# Nanobody mutations at the strand face of a DUF3024 protein

A tyrosine lay among the lysines on the β-strands of the target, a DUF3024 domain-containing protein from Bacteroidota, and the third binding loop (CDR3) of the starting nanobody rested against its ring.

Target sequence: MLNLAKEFKHIISSLKILKYVNERTLFTCKVIITFYNKSTLSVKEYRFANKERKYSFHWMDKNHKMIIRWDNAEHWKNISTFPHHKHIGKNVFPTTEITLEQVLIEIEKHINRPKN

Starting nanobody: EVQLVESGGGLVQPGGSLRLSCAASDYTFLIYDMGWYRQAPGKGREFVAAIYLSGSTYYADSVKGRFTISRDNSKNTVYLQMNSLRAEDTAVYYCAALDILLGRVEYWGQGTQVTVSS

The two are predicted to dock like this:
């Protein structure tokens, strides 16, 4: 996380870490990234002992309207107290699996503009 | 350590309306899909409505057409507008922060009582 924040410092105006656990059998990452164009990225990522990975990267404009959502939450909606008929739509753009670094590269391409 | 605080409950006549609010204590509101659940005396909690970060909304069949969920991300607040209230809507209403990746509610509010009675 800190290495990615350094690598993309030129587009990131703030980083709020809500939870970060990096252990051999468990990875949990919950972060809100704000960019200089006032858009935000809500980051949620889990990795389990069986190497299964669940993620949601939700990019919103300055008015909190969705720009792009990348996730693999489809078919994981078996929540005992949550509506079972709801799927968060699988990504509009990604192929099969995407990393936070790839997401930040894509965001950089959309918002990184030369100053005149 | 998200805190969810419901308000707007009360006593109302059948056919009446109430608007519930749920305020979140900090920025965690921007990471969660949100929902409302309710629990009648002697019953389990049941799903009422959900609103996702995308703005998509979902409702239990028993409340469709009568209840409207909304969120204001700038105020870290989710709302439940309840119209055409019936006696069977009497319950404690709970705000919930949803973790759809894990398939569970991560945080619950303290609850607010709604009573529909003549």
């Amino acid at each position: 996380m800190l290495n990615l924040a350094k690598e993309f410092k030129h587009i990131i105006s703030s980083l709020k870490i809500l939870k970060y656990v990096n252990e051999r059998t468990l990875f949990t990452c919950k972060v809100i990234i704000t960019f200089y164009n006032k858009s935000t990225l809500s980051v949620k990522e889990y990795r389990f002992a069986n190497k299964e990975r669940k993620y949601s990267f939700h990019w919103m404009d300055k008015n909190h309207k969705m720009i792009i959502r990348w996730d693999n939450a489809e078919h994981w909606k078996n929540i005992s107290t949550f509506p079972h008929h709801k799927h968060i739509g699988k990504n509009v753009f990604p192929t099969t699996e995407i990393t936070l670094e790839q997401v930040l590269i894509e965001i950089e391409k959309h918002i990184n503009r030369p100053k005149n | 350590e998200v805190q969810l605080v419901e308000s707007g409950g009360g006593l109302v006549q059948p056919g009446g309306s109430l608007r519930l609010s749920c305020a979140a204590s900090d920025y965690t509101f921007l990471i969660y899909d949100m929902g409302w659940y309710r629990q009648a005396p002697g019953k389990g909690r049941e799903f009422v409505a959900a609103i996702y970060l995308s703005g998509s909304t979902y409702y239990a069949d028993s409340v469709k057409g009568r209840f409207t969920i909304s969120r204001d991300n700038s105020k870290n607040t989710v709302y439940l507008q309840m119209n055409s209230l019936r006696a069977e809507d009497t319950a404690v209403y709970y705000c919930a922060a949803l973790d759809i990746l894990l398939g569970r509610v991560e945080y619950w509010g303290q609850g607010t009582q709604v009573t529909v009675s003549s």

All structures and outcomes were computed rather than measured, with each mutation's effect inferred from the modelled interface. Residues were numbered sequentially along each chain, without an antibody numbering scheme. Each variant was built on and compared with the baseline, the best design up to that point.

## Gly103→Met

Gly103→Met in CDR3 was predicted to be neutral, and the baseline was kept. The glycine had only grazed target Trp76 and Ile79, and methionine found no lasting partner. Framework Phe47 lost its contact with target Pro83 at no evident cost.

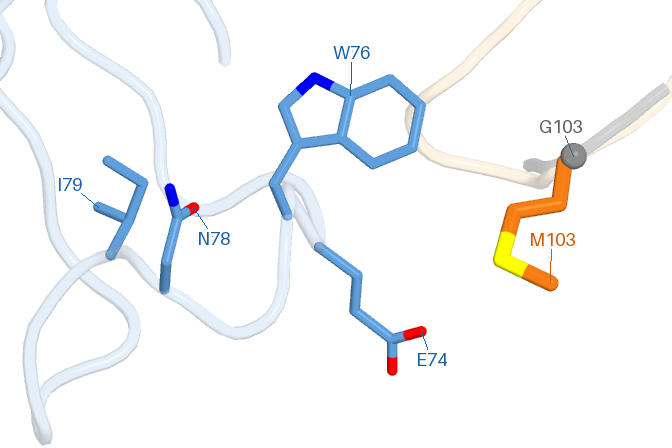
Gly103→Met near target Glu74, Trp76, Asn78 and Ile79, with the old side chain gray, the new one orange and target residues blue. Dashes in these pictures mark polar contacts in a single prediction; a bond that most other predictions lack is treated as absent in the text.

## Tyr32→Thr and Leu98→Val

Tyr32→Thr in CDR1 with Leu98→Val in CDR3 was predicted to be harmless but brought no gain. The shorter side chains gave up a hydrogen bond to target Lys30 and packing on target Phe82, respectively. Framework Phe47 now met Phe82 and may have compensated.

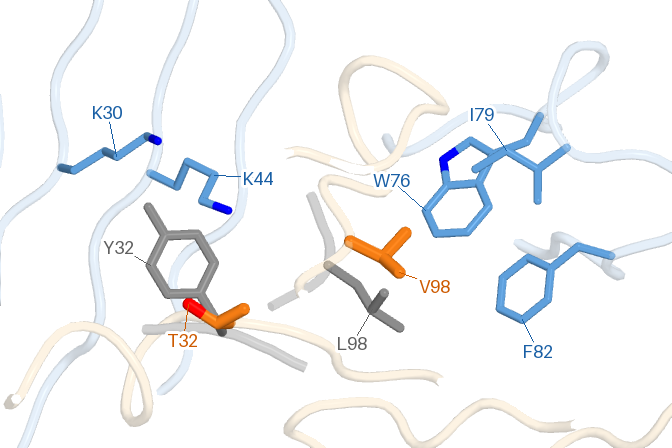
Tyr32→Thr and Leu98→Val with target Lys30, Lys44, Trp76, Ile79 and Phe82.

## Tyr27→Gly and Glu106→Asp

The pairing of Tyr27→Gly in CDR1 and Glu106→Asp in CDR3 scored level with the baseline and was set aside. Glycine barely reached target Lys16, on which the ring had rested, suggesting that this packing was dispensable here. Aspartate, though shorter than glutamate, preserved the salt bridge to target Lys30.

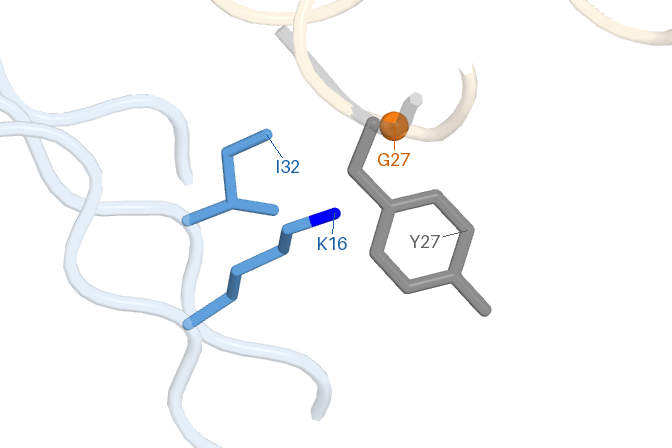
Tyr27→Gly beside target Lys16 and Ile32.

## Asp99→Ser and Gly103→Arg

Asp99→Ser with Gly103→Arg, both in CDR3, was predicted to be strongly deleterious, and the nanobody could not be placed reliably. Asp99 had packed against target Tyr46 and hydrogen-bonded to it. Since position 103 had already tolerated a long side chain, losing the carboxylate was the likelier cause, though this was not isolated.

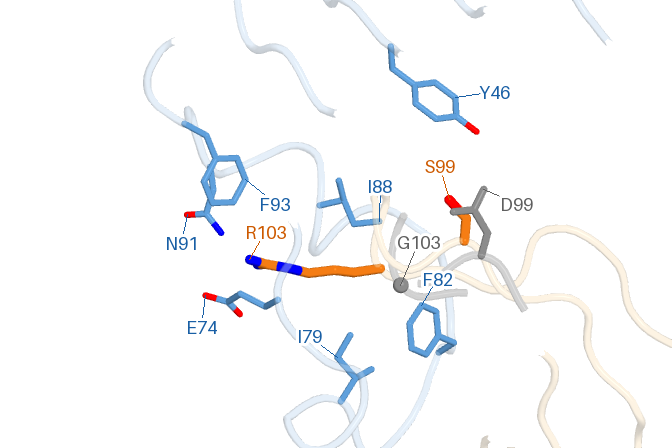
Asp99→Ser and Gly103→Arg with target residues including Tyr46, Glu74, Ile79 and Phe82.

## Leu53→Arg, Ile100→Asp and Gly103→Lys

Together, Leu53→Arg in CDR2 and Ile100→Asp and Gly103→Lys in CDR3 were expected to help, and the variant became the baseline. Arg53 retained leucine's packing on target His58 and added a hydrogen bond to target Ser56, despite lying near the target's positively charged Lys44 and Arg69. Position 100 exchanged packing on target Phe82 for a salt bridge to Lys44, while Lys103 only brushed target Glu74.

In CDR1, Leu30 gained contact with target Met60, and Ile31 with target Ile32. The new polar bonds plausibly contributed, but no single mutation could be credited.

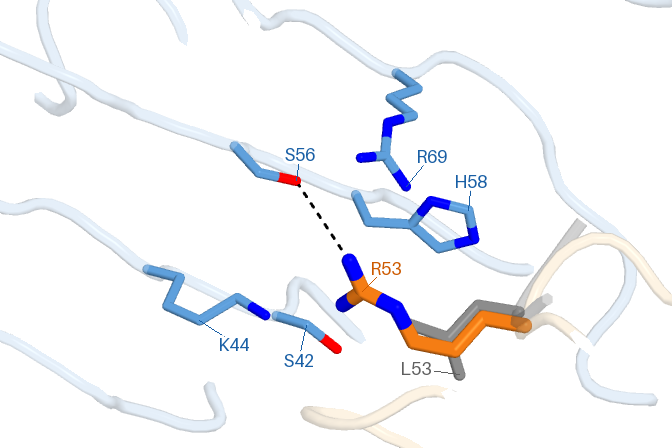
Leu53→Arg among target Ser42, Lys44, Ser56, His58 and Arg69.

## Leu30→Lys, Ile31→Thr and Arg53→Lys

The calculation heavily disfavored Leu30→Lys, Ile31→Thr and Arg53→Lys in combination, and no trustworthy binding mode emerged. Binder Leu30 and Ile31 had covered a nonpolar patch formed by target Leu18, Ile32 and Met60, while their backbones hydrogen-bonded to target Ser42 and Lys44. Charged or polar replacements probably suited that patch poorly, and lysine may not have reproduced the bond from Arg53 to target Ser56.

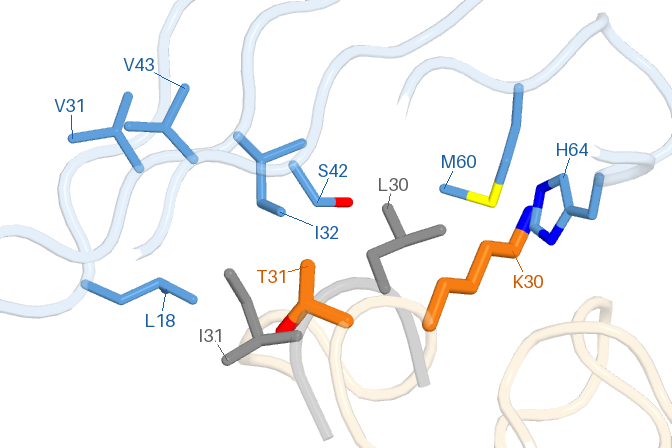
Leu30→Lys and Ile31→Thr laid onto the earlier pose, near target Leu18, Ile32, Ser42 and Met60.

## Lys103→Arg

Lys103→Arg was expected neither to help nor to hurt, so lysine stayed. Arginine packed on target Trp76, whereas lysine had merely skimmed target Glu74, yet the added contact earned nothing. Its acceptance here also pointed to Asp99→Ser as the source of the earlier loss, albeit in a different background.

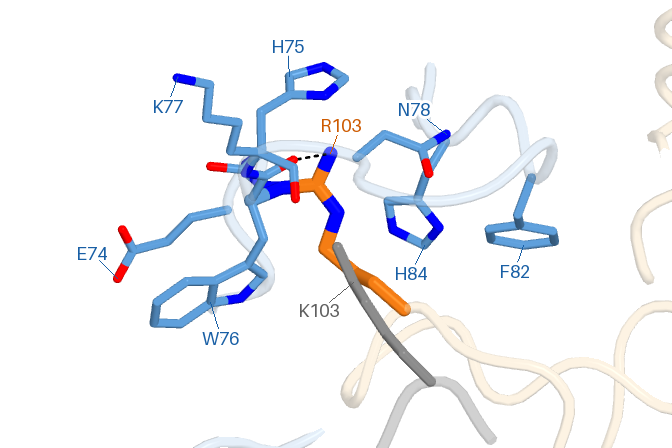
Lys103→Arg beside target Glu74, His75, Trp76 and neighboring residues.

## Leu102→Asp and Glu106→Leu

Leu102→Asp with Glu106→Leu scored far below the baseline and yielded no credible complex. Leu102 had lain against the rings of target Tyr46 and Phe48, and Glu106 had paired with target Lys30. The mutations put a charge where an aromatic surface had been covered and removed one from a salt bridge; either could have been costly.

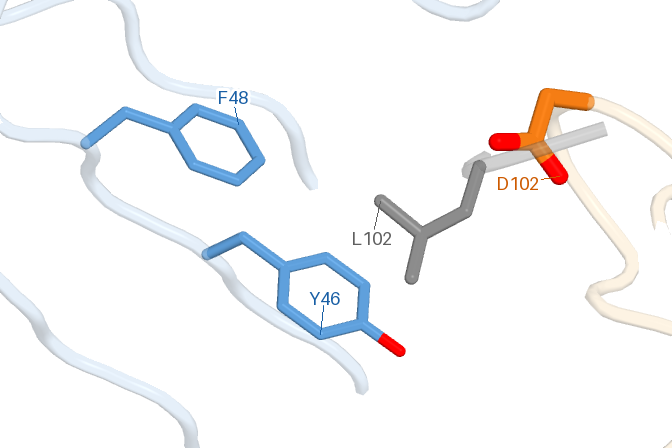
Leu102→Asp laid onto the earlier pose, facing target Tyr46 and Phe48.

## Leu102→Glu

On its own, Leu102→Glu was predicted to be harmful. Glutamate still touched target Tyr46 but no longer reached Phe48. The nanobody shifted, losing the packing of Asp99 on Tyr46 and the backbone hydrogen bond from Leu101 to target Lys54. New CDR2 contacts with target Ser42 and Met66 did not make up the difference, suggesting that leucine's nonpolar fit helped seat CDR3.

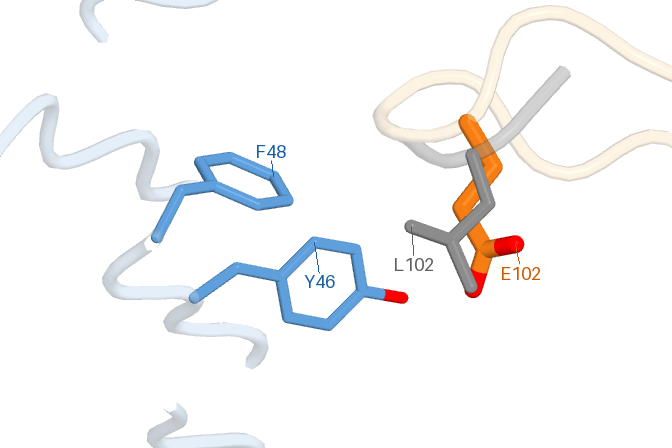
Leu102→Glu against target Tyr46 and Phe48.

## Tyr27→Ala and Leu30→Phe

Tyr27→Ala with Leu30→Phe was expected to hurt. Alanine abandoned the packing on target Lys16, Leu18 and Ile32. Phenylalanine lay against target Met60 and His64 but lost Ile32 and the backbone bond to Ser42. As the pose moved, binder Ile31 and Tyr32 also lost hydrogen bonds to target Lys44 and Lys30. The bulkier ring may have displaced CDR1, although Tyr27 had more contacts to lose than when glycine replaced it.

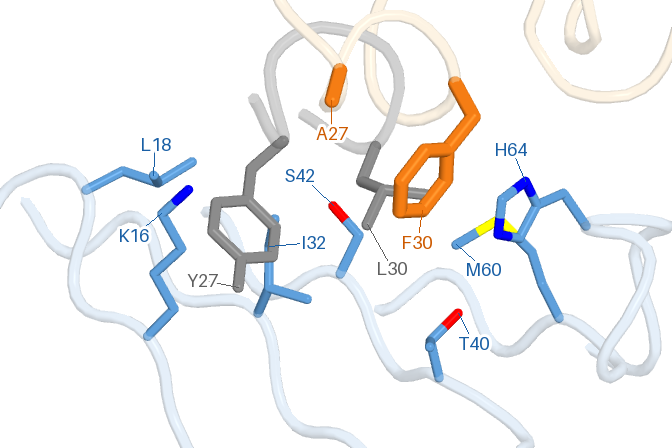
Tyr27→Ala and Leu30→Phe with target Lys16, Leu18, Ile32, Ser42, Met60 and His64.

## Leu30→Trp, Asp99→Trp and Leu102→Trp

Introducing Leu30→Trp, Asp99→Trp and Leu102→Trp was predicted to be severely deleterious, leaving the nanobody's position uncertain. The leucines had covered nonpolar patches at target Ile32 and Met60 and at Tyr46 and Phe48, where indole rings may have been too large. Tryptophan also could not replace the salt bridge that Asp99 made with target Lys44 in this baseline.

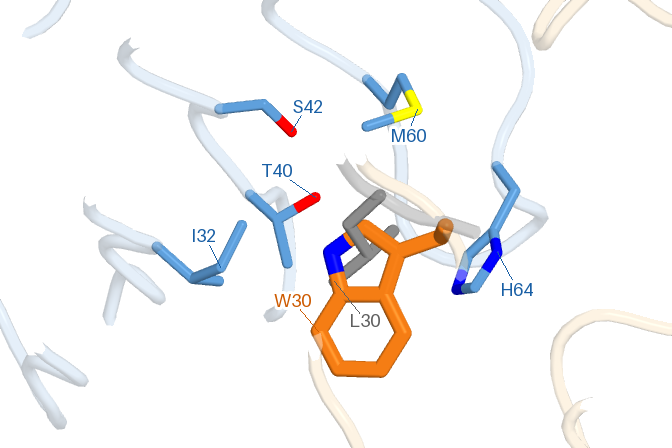
Leu30→Trp laid onto the earlier pose, among target Ile32, Thr40, Ser42, Met60 and His64.

## Asp99→His and Leu101→Ile

Asp99→His with Leu101→Ile was strongly disfavored by the calculation, with no dependable docking. Histidine removed the negative charge beside target Lys44 and Tyr46. Leu101 had nestled among target Lys44, Tyr46, Lys54, Tyr55, Ser56 and Ala73, and isoleucine, which branches closer to the backbone, may have fitted less well. The two effects could not be separated.

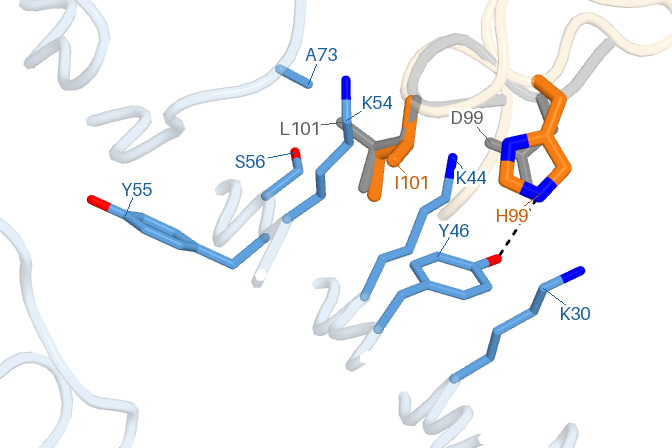
Asp99→His and Leu101→Ile with target residues including Lys44, Tyr46, Lys54 and Ser56.

## Ile31→Lys

The single mutation Ile31→Lys was expected to hurt greatly, and the model no longer settled on a convincing arrangement. Isoleucine had packed on target Leu18 and Ile32, with its backbone bonded to target Lys44. Lysine probably brought a charge onto this nonpolar patch, with repulsion from the surrounding target lysines as a further cost.

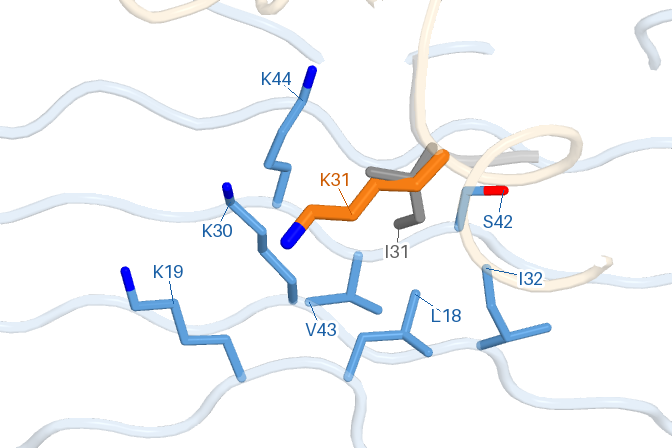
Ile31→Lys laid onto the earlier pose, near target Leu18, Lys19, Lys30, Ile32 and Lys44.

## Phe29→Leu

Phe29→Leu in CDR1 was predicted to be beneficial and was carried forward. Neither side chain made a persistent contact with the target, although binder Arg53 gained a hydrogen bond to target Ser42. Local contacts did not explain the improvement; a subtle change in loop packing was one possibility.

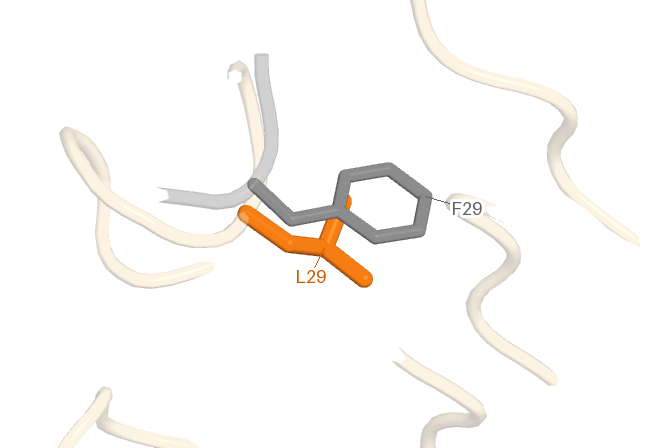
Phe29→Leu, with no target residue close enough to be drawn.

## Tyr27→Arg and Tyr32→Arg

With Tyr27→Arg and Tyr32→Arg, the variant scored well below the baseline, a large loss. Position 27 left target Lys16, Leu18 and Ile32 for His64, and position 32 traded its hydrogen bond to target Lys30 for proximity to the like charge of Lys44. In the shifted complex, binder Leu30 lost its hold on target Ile32, Ser42 and Met60. Each tyrosine had been replaced without penalty in an earlier background, so the added positive charge was a plausible cause.

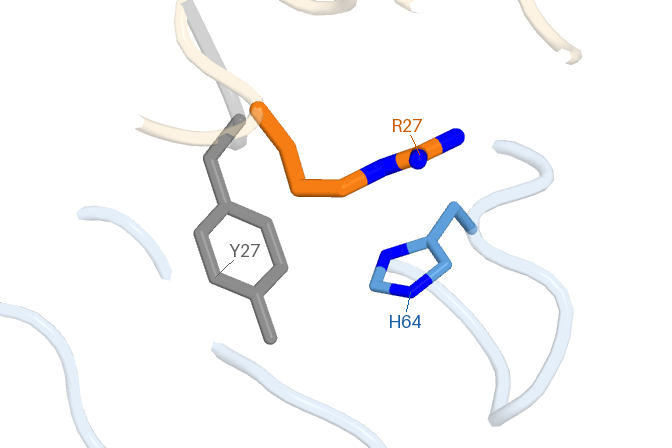
Tyr27→Arg near target His64, with the old binder laid onto the new pose.

## Arg53→Asp, Ser54→Tyr and Leu102→Ile

The combination of Arg53→Asp, Ser54→Tyr and Leu102→Ile was predicted to be deleterious. Asp53 formed salt bridges with target Lys44 and Arg69 but lacked arginine's bonds to Ser42 and Ser56 and its packing on His58. Binder Tyr54 packed on target Arg69 and His87, where serine had only grazed His58, and Ile102 preserved contact with target Tyr46 and Phe48.

Binder Asp99 lost its salt bridge to Lys44, perhaps through competition with Asp53. Better charge pairing at one position thus did not guarantee a better predicted interface.

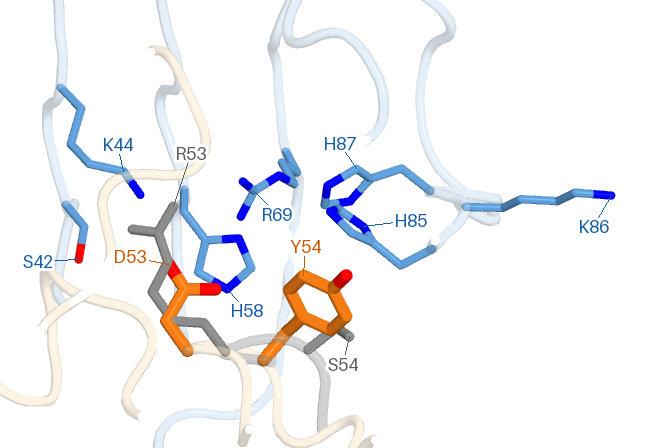
Arg53→Asp and Ser54→Tyr with target Ser42, Lys44, His58, Arg69 and His87.

## Ser54→Asp and Tyr58→Arg

Ser54→Asp with Tyr58→Arg, both in CDR2, scored above the baseline and replaced it. Asp54 packed on target Met66, while Arg58 gave up tyrosine's faint contact with target Pro83 and found no stable partner. An acid may have suited the generally basic surface, but these contacts explained little, and neither mutation was tested alone.

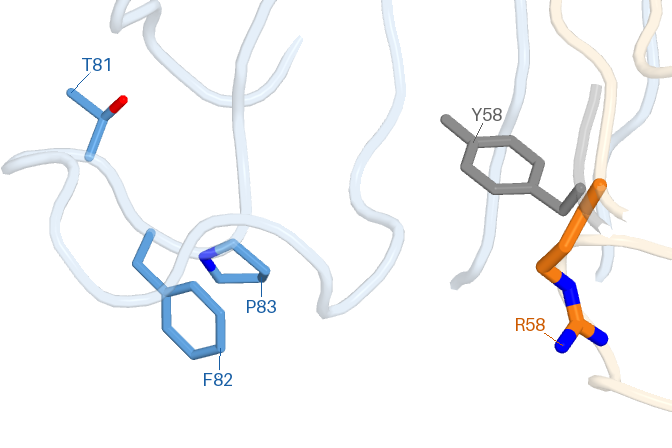
Tyr58→Arg near target Thr81, Phe82 and Pro83.

## Leu30→Phe, Asp100→Ser and Leu102→Lys

Leu30→Phe, Asp100→Ser and Leu102→Lys were together predicted to be very harmful, and no well-defined complex remained. Phenylalanine enlarged the side chain facing target Ile32, Met60 and His64. Serine removed a salt bridge to target Lys44, though also a like-charge approach to target Asp71. Lysine put a charge against target Tyr46 and Phe48, as the disfavored glutamate had. Any of the three could have contributed.

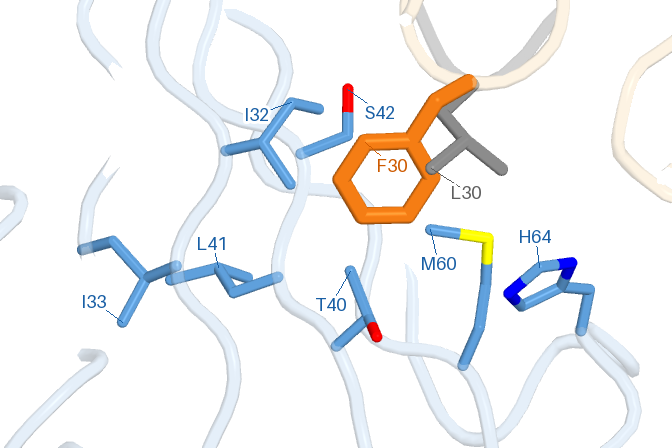
Leu30→Phe laid onto the earlier pose, near target Ile32, Ser42, Met60 and His64.

## The resulting design

The best design carried Phe29→Leu, Leu53→Arg, Ser54→Asp, Tyr58→Arg, Ile100→Asp and Gly103→Lys. It scored far above the starting nanobody, and its interface was predicted with confidence.

Final nanobody: EVQLVESGGGLVQPGGSLRLSCAASDYTLLIYDMGWYRQAPGKGREFVAAIYRDGSTRYADSVKGRFTISRDNSKNTVYLQMNSLRAEDTAVYYCAALDDLLKRVEYWGQGTQVTVSS

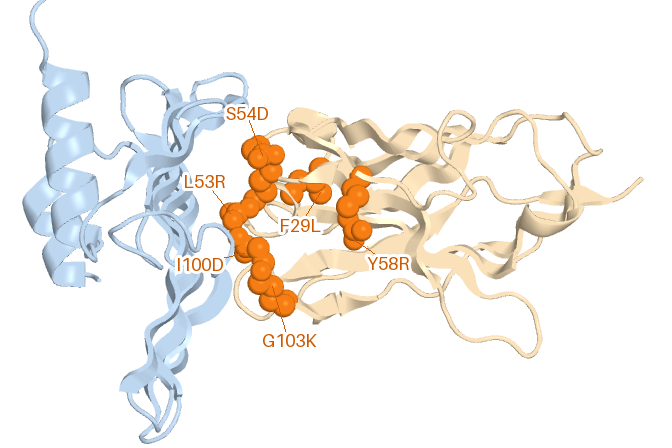
The whole final complex, with the target pale blue, the binder pale orange and side chains that differ from the start shown as orange spheres.

## What the predictions favored at this site

The predictions favored medium-sized aliphatic side chains on two patches. Binder Leu30 and Ile31 covered target Leu18, Ile32 and Met60, with backbone bonds to Ser42 and Lys44. Binder Leu101 and Leu102 gathered around target Tyr46, with Leu102 reaching Phe48. Single mutations supported this preference at positions 31 and 102; at 30 and 101 the evidence came only from combinations.

Acids were favored opposite the target's lysines: binder Asp99 and Asp100 at Lys44, and glutamate or aspartate at position 106 facing Lys30. Binder Arg53 was the exception to simple charge matching, bonding to target Ser42 and Ser56 and packing on His58 despite nearby positive charges. Leucine was preferred to phenylalanine at binder position 29, and Asp54 with Arg58 was favored as a pair, for reasons that remained unclear. Position 103 was permissive.

The calculation argued against charges or larger rings on the nonpolar patches, loss of the CDR3 acids, and added positive charge in CDR1.